User: What chemical problem does this site on an alphaproteobacterial amidohydrolase pose for a minibinder?

Target: MRNANAIDAHVHIWDAQRRDDILICDAHPELNDRATSDALSAHLTGSRFSRAILVQSAPDNAHSDWLIEHTARLSTIAGVVAWIDPTANDALDRAECLIAQPRVCGVRLMLNRMTTPAQLLAVRPMAVLSLLAKNDVTIELLALSAQLDFAYDLAGAISGKIVVDHCGLPPQNAMADQIWRDRLQKLATRPNVATKLSGLIEPYAMMPPDHTLFAVMDFVLAQFGTDRLMAASNFPVVQLTAPEQTWEASLASWVQAHGFSPPEQASLWHNCAATWYPRTKQNVKLESPEND

Starting binder: DDLDDLDDLDDEQREAYFDLKALLEDADELDDEDLFKAIVIRFLEAFKEDFEALDFRVFAEYMANMPNRSEALEELIRILAYLRRRRRRRRR

A model of the two together, with the target as the first chain:
């Protein structure tokens, strides 16, 4: 990785005392004390990452507005991925509001919480997503394995950058799951789709062995290549299975075992995230005049 | 609902806009799906600055298969009107 320039492409914070975040606070109450901005700062200090992309954890505007405001002065936040409902009557106005905020580097569609994701293929939602993409706001998808064929369809309809979270949420024993493998392989044929190396241990009660993880990561690498894969922790949700440092160590071991070239390593740890969230490049320049 | 100032359109934009408006009258009854898609694609191309992140062929196919095509065309016109008003405000 390039001289402490590594970007953690996927972290969360929330505030257990804000009722706007009720769904995440109730789902995993053991994480509430570990999802603060102080806890995130400690995570970054203890990792190889110097900055992070902060992703919404609740499907509402108030949580996303809080993320943007609460972290406005935190130099370690490379950008915020906000929530949007593209089907809402005011979705165009909301998209313009988010576009006007340079720290918003993306929006996330939580497909896993939608009954009928196909409604996103209507005129207004598509226009909302097109407007965001035109303005360098990346479209991020939280899709179940079963929804990867919808992600493929959406990526064909939008020419802007799309990031699919967590390799499409592979189940336990993912290499035995032909549906996940086939759908991910098909998704990766879309050149405007990248994904995050994260969320791979959360399906397990205990840290899986390296050979299991490496097989999954090798498969994902074969589909996307290093230019469309970015390192991420999924802090603090990764802690449901193991400390984030344990996951980071496994990821680093996989990188070392593969013998990636220095440019390939720079891509995995930094350049892919910067490319696929282009607004994070401006935020780096505002904080530090470092050049790539 | 309609564009505020048609005089701001170039010749290609005016033709594409009026062809889309004419299509609107018969959109739900039109048998010729290829004609419907061609008119939508020409409209998107004429206003590509506002729609450039859409795949025009894929989007036109989705519109052709919607249960209420006239409503979809009206919505497309409203969106264009919104986006053009936003660009004028930003230039000031």
């Amino acid at each position: 990785m390039r001289n402490a320039n590594a970007i953690d492409a996927h972290v969360h914070i929330w505030d257990a005392q804000r009722r706007d975040d009720i769904l995440i606070c109730d789902a995993h109450p053991e994480l509430n004390d570990r999802a603060t901005s102080d806890a995130l700062s400690a995570h970054l200090t203890g990792s190889r990452f110097s900055r992070a992309i902060l992703v919404q954890s609740a499907p509402d505007n108030a949580h996303s507005d809080w993320l943007i405001e609460h972290t406005a002065r935190l130099s370690t936040i490379a950008g915020v991925v906000a929530w949007i409902d593209p089907t809402a009557n005011d979705a165009l106005d909301r998209a313009e509001c988010l576009i006007a905020q340079p720290r918003v580097c993306g929006v996330r569609l939580m497909l896993n919480r939608m009954t009928t994701p196909a409604q996103l293929l209507a005129v207004r939602p598509m226009a909302v997503l097109s407007l965001l993409a035109k303005n360098d706001v990346t479209i991020e998808l939280l899709a179940l394995s079963a929804q990867l064929d919808f992600a493929y369809d959406l990526a064909g309809a939008i020419s802007g950058k799309i990031v699919v979270d967590h390799c499409g949420l592979p189940p336990q024993n993912a290499m035995a799951d032909q549906i996940w493998r086939d759908r991910l392989q098909k998704l990766a044929t879309r050149p405007n789709v990248a994904t995050k190396l994260s969320g791979l241990i959360e399906p397990y009660a205990m840290m899986p062995p390296d050979h299991t993880l490496f097989a999954v990561m090798d498969f994902v690498l074969a589909q996307f290549g290093t230019d469309r894969l970015m390192a991420a922790s999924n802090f603090p949700v990764v802690q449901l299975t193991a400390p984030e440092q344990t996951w980071e160590a496994s990821l680093a071991s996989w990188v070392q075992a593969h013998g990636f070239s220095p440019p390939e390593q720079a891509s995995l740890w930094h350049n892919c995230a910067a490319t696929w969230y282009p607004r994070t490049k401006q935020n780096v320049k505002l904080e530090s005049p470092e050049n790539d | 609902d309609d564009l505020d100032d048609l005089d701001d359109l170039d010749d290609e934009q005016r033709e594409a806009y009026f062809d889309l408006k004419a299509l609107l009258e018969d959109a739900d009854e039109l048998d010729d799906e290829d004609l419907f898609k061609a008119i939508v694609i020409r409209f998107l191309e004429a206003f590509k600055e506002d729609f450039e992140a859409l795949d025009f062929r894929v989007f036109a196919e989705y519109m052709a298969n919607m249960p209420n095509r006239s409503e979809a065309l009206e919505e497309l016109i409203r969106i264009l009107a919104y986006l053009r008003r936003r660009r004028r405000r930003r230039r000031r």

Expert: The site mixes nonpolar helical surface with charged side chains and exposed loop backbone. A binder must cover the greasy parts without stranding polar groups away from water. All structures and outcomes here are computed, and real binding may differ.

User: How do F59R, E75V and Y82W together alter predicted recognition?

Expert: It worsens sharply, and no reliable pose emerges. The binder's Phe59, in helix 3, covers target Val123 and Met126. In helix 4, Glu75 pairs with target Arg124 and Tyr82 hydrogen-bonds to target Asp93. Putting charge on a nonpolar patch while disturbing both polar links could explain the loss.

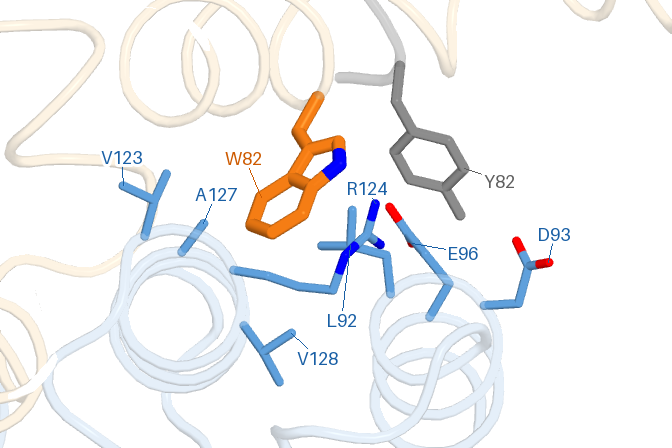
Y82W laid onto the earlier pose near Leu92, Asp93 and Glu96, with old side chains gray, new ones orange and target residues blue. Throughout, dashed lines are the polar contacts of just the one model drawn; the description keeps to bonds found in a majority of the models.

User: Is the A72F, R86L variant predicted to strengthen or weaken binding?

Expert: To weaken it greatly, leaving the pose uncertain. These helix 4 positions only graze target Val123 and Glu96, respectively. Phenylalanine may crowd the interface, and leucine cannot complement an acid, but such light contacts explain little.

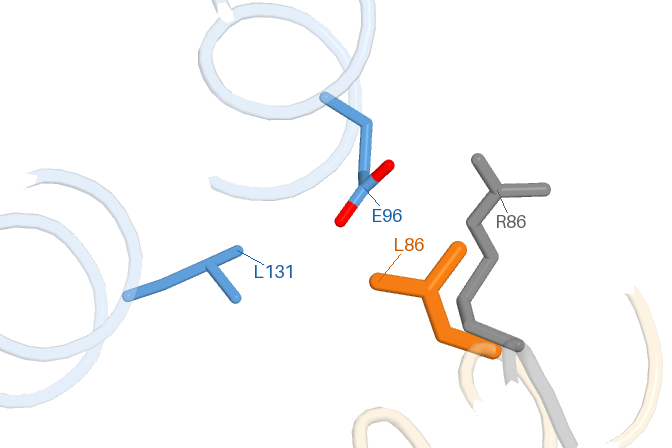
R86L beside target Glu96 and Leu131.

User: Would L83F help or hurt?

Expert: Help, the prediction says. Leu83 in binder helix 4 rests on target Leu131, while phenylalanine reaches Leu92 as well. The larger ring probably fills the nonpolar space between them. This variant becomes the incumbent.

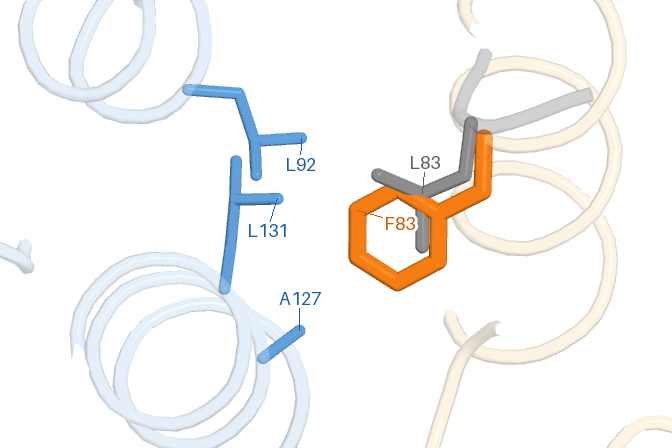
L83F among target Leu92, Ala127 and Leu131.

User: Do L54V and M66R weaken or strengthen modelled binding?

Expert: They weaken it badly, with no dependable pose. Both sit in binder loops, Leu54 against target Met126 and Ser130, Met66 against Ala122 and Val123. Valine has less reach and arginine brings charge to nonpolar surface, so either could be responsible.

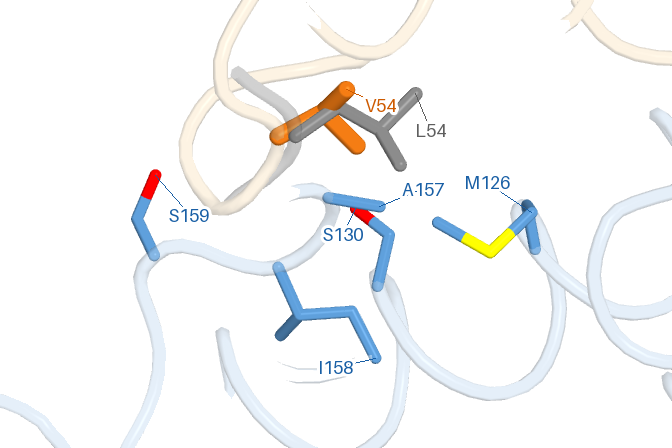
L54V near target Met126 and Ser130.

User: Do A53S, V58F and R86I leave predicted binding unchanged?

Expert: No, it falls steeply. Ser53 in the binder loop adds a hydrogen bond to the backbone of target Lys134, but Phe58 in helix 3 loses valine's contact with target Gly156. Ile86 gives up the incumbent's salt bridge to target Glu96 and its contact with Leu131. Those losses may outweigh the new bond and the removal of a positive charge near Lys134.

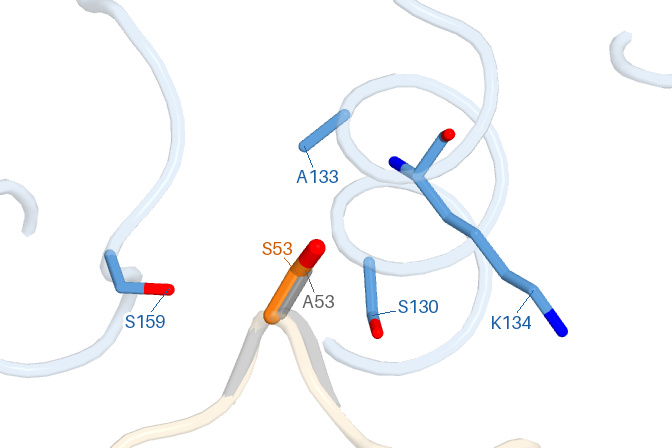
A53S near target Ser130, Lys134 and Ser159.

User: Is predicted binding preserved, improved or reduced following L54E, E75N and L76G?

Expert: Much reduced, and the binder has no convincing placement. Glu54 puts charge where leucine meets target Met126, and Asn75 cannot form the salt bridge to target Arg124. Gly76 removes a side chain touching target Val123 and may loosen helix 4. Any of these could contribute.

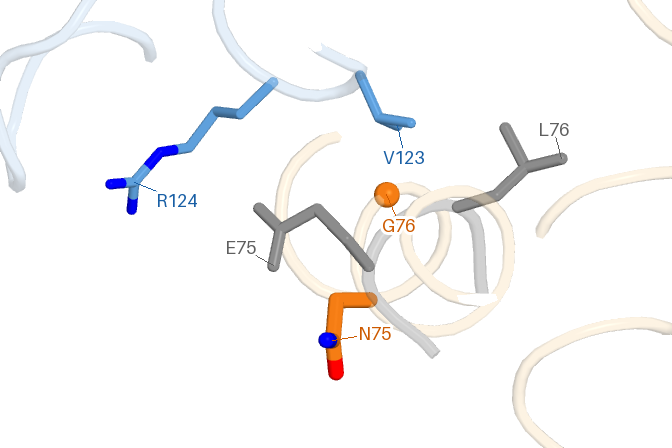
E75N and L76G laid onto the earlier pose, by target Val123 and Arg124.

User: How do E49D, A53G and D55N alter modelled recognition?

Expert: It improves, and all three loop substitutions enter the incumbent. Asp49 keeps the backbone bond to target Lys134. Gly53 trades packing on target Ser130 for a backbone hydrogen bond to it, while still bonding to Ser159. Asn55, whose amide can donate a hydrogen bond, adds one to the backbone of target Gly156. The binder's Tyr62 also gains Ala157 and the Asp153 backbone as target partners. A closer loop fit seems likely, though the credit cannot be divided.

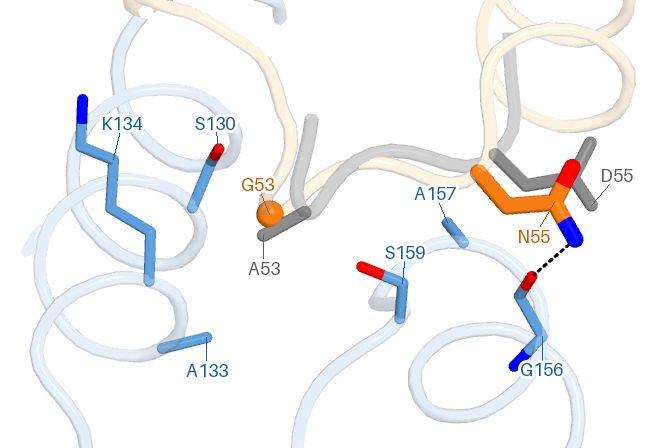
A53G and D55N near target Ser130, Gly156, Ala157 and Ser159.

User: Are I79R and F83H predicted to strengthen or weaken binding?

Expert: To weaken it severely, with no trustworthy pose. Binder Ile79 lies on target Val123, Arg124 and Ala127, and Phe83 spans two target leucines. This face of helix 4 probably resists polar groups, especially a positive charge beside Arg124.

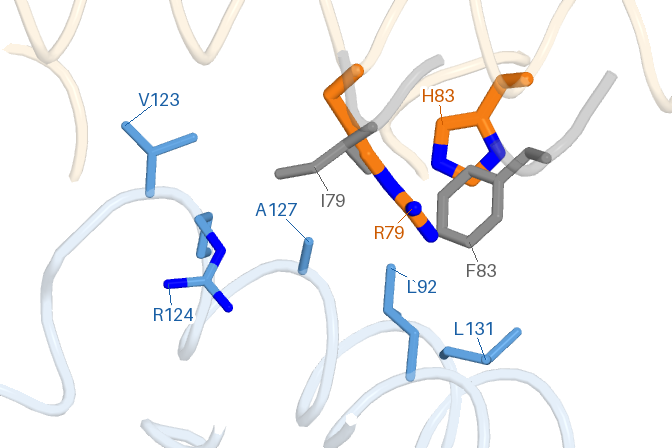
I79R and F83H near target Leu92, Arg124, Ala127 and Leu131.

User: Would N55L with V58K help or hurt?

Expert: Hurt considerably, in the model. Both positions lose steady contact with target Gly156 and Ala157, and the binder's Gly53 loses its bond to target Ser130. Leucine lacks asparagine's hydrogen-bonding amide, and lysine likely suits valine's snug spot poorly.

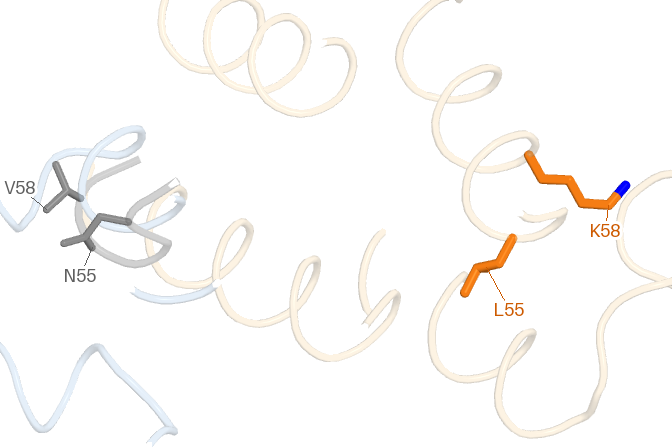
N55L and V58K, with the old binder laid onto the new pose and no target residue near enough to draw.

User: Do G53Y and L54K weaken or strengthen predicted binding?

Expert: They weaken it greatly. The pose shifts, with Tyr53 taking over leucine's place on target Met126 and Ser130, and Lys54 turning toward target Gly156, Ile158 and Asn192. New hydrogen bonds form, but the binder's Asp49 and Asn55 lose theirs. The loop seems unable to hold these side chains in its earlier arrangement.

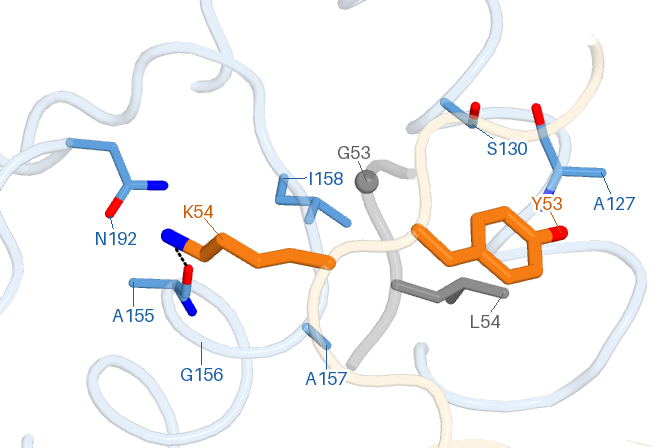
G53Y and L54K near target Ser130, Gly156 and Asn192, with the old binder laid onto the new pose.

User: Do G53A, L54M and E75K leave expected binding unchanged?

Expert: No, it drops a long way. Ala53 packs on target Ser130 instead of bonding to it, and Met54 only brushes the surface leucine covers. Lys75 still touches target Val123 but loses Arg124, which its charge should repel. Both the loop and helix 4 appear to lose their grip.

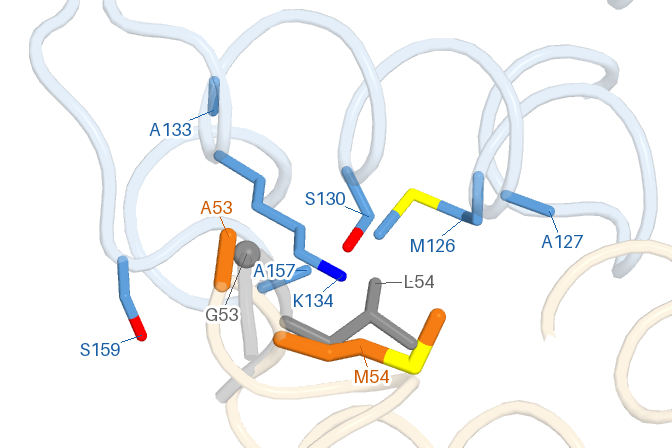
G53A and L54M near target Met126, Ser130 and Ser159.

User: Is modelled binding preserved, improved or reduced following R90M?

Expert: Roughly preserved, and the incumbent stays. Arg90, at the end of binder helix 4, forms a salt bridge with target Glu96, whereas methionine makes no lasting contact. That pair probably adds little, as is common for charges exposed to water.

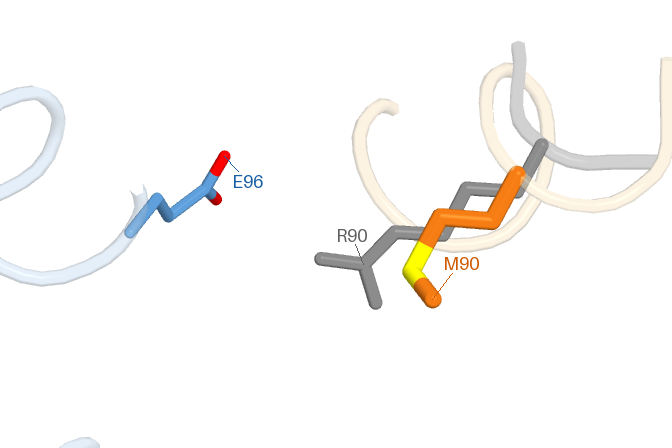
R90M beside target Glu96.

User: How do E74K and I79V alter predicted recognition?

Expert: It improves, and both are carried forward. Position 74 in helix 4 makes no steady target contact with either side chain. Val79 keeps target Ala127 but gives up isoleucine's contacts with Val123 and Arg124. A smaller side chain might let the helix settle, or the charge reversal might act indirectly; the contacts do not explain the gain.

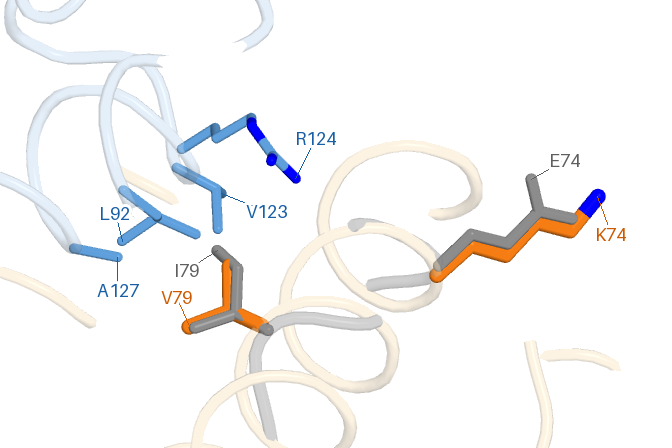
E74K and I79V, with target Val123, Arg124 and Ala127.

User: Is the E52A, Y62P variant predicted to strengthen or weaken binding?

Expert: To weaken it markedly. Ala52 in the binder loop loses glutamate's packing on target Lys134 and the backbone bond to Ser159. Pro62 abandons tyrosine's contacts with target Leu121, Asp153 and Ala157, and proline may distort helix 3. Helix 4 gains contacts, apparently too little to offset these losses and further broken loop bonds.

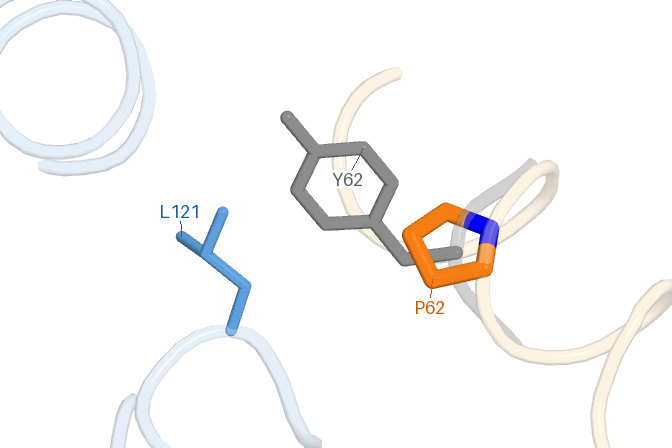
Y62P near target Leu121, with the old binder laid onto the new pose.

User: Would L54M with N55S help or hurt?

Expert: Hurt substantially, by prediction. Yet Met54 still covers target Met126 and Ser130, adding a backbone bond to the latter, and Ser55 keeps asparagine's links to target Gly156 and Ala157. The visible loss is the bond from binder Tyr62 to the target's Asp153 backbone, which hardly explains so large a drop.

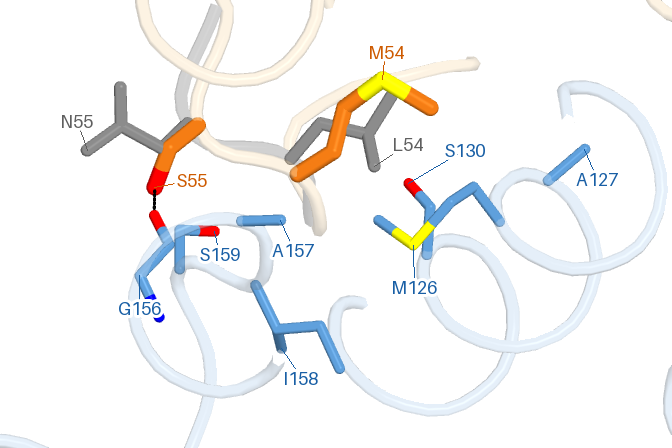
L54M and N55S near target Met126, Ser130, Gly156 and Ala157.

User: Do L24R and E52A weaken or strengthen computed binding?

Expert: They strengthen it, giving a new incumbent. Position 24 in helix 1 has no steady target contact before or after. Ala52 stops packing on target Lys134 but keeps the backbone bond to Ser159. The source of the gain is unclear, though tolerance of E52A here points to Y62P as the likelier cause of that earlier loss.

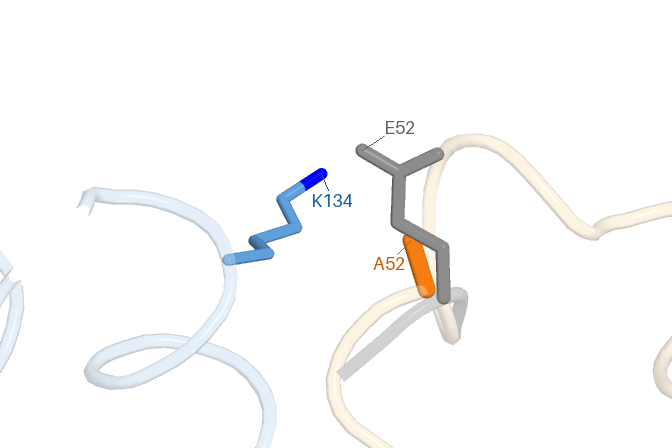
E52A beside target Lys134.

User: Which design is best overall?

Expert: This incumbent, carrying L24R, E49D, E52A, A53G, D55N, E74K, I79V and L83F. It is predicted to bind far better than the start, with a confidently modelled interface.

Final binder: DDLDDLDDLDDEQREAYFDLKALREDADELDDEDLFKAIVIRFLEAFKDDFAGLNFRVFAEYMANMPNRSEALKELIRVLAYFRRRRRRRRR

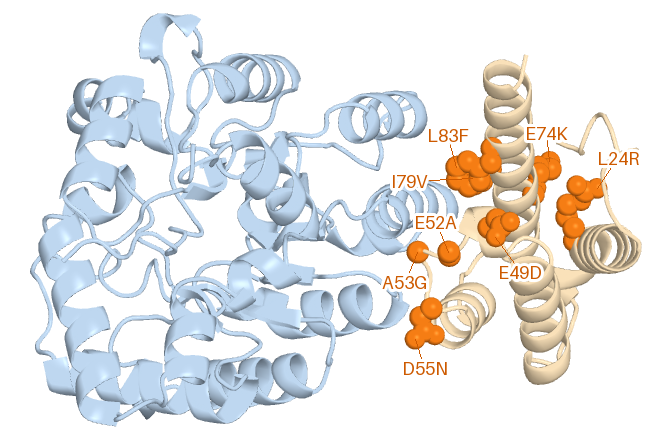
The final complex, with the target pale blue, the binder pale orange and side chains that differ from the start as orange spheres.

User: What does this target want from a binder?

Expert: The predictions favor nonpolar cover for its helical surface. On the binder, that means Leu54 and Phe59 over target Met126, Met63, Met66 and Leu76 around target Val123, compact Val79 on target Ala127, and Phe83 across target Leu92 and Leu131. L83F is the only gain traced to a single substitution.

They also favor a close-fitting loop, with Gly53 bonding to target Ser130 and Ser159, and Asn55 and small Val58 against target Gly156 and Ala157. Binder Tyr62 and Tyr82 combine ring packing with hydrogen bonds to target Asp153 and Asp93, respectively. An acid at 75 complements target Arg124, while the salt bridge from 90 looks dispensable.

The things to avoid appear to be charge on the nonpolar contacts, bulk at binder positions 53 and 58, proline at 62, and replacing Leu54, Glu75 or Arg86. Each warning comes from combined substitutions, so individual blame remains uncertain.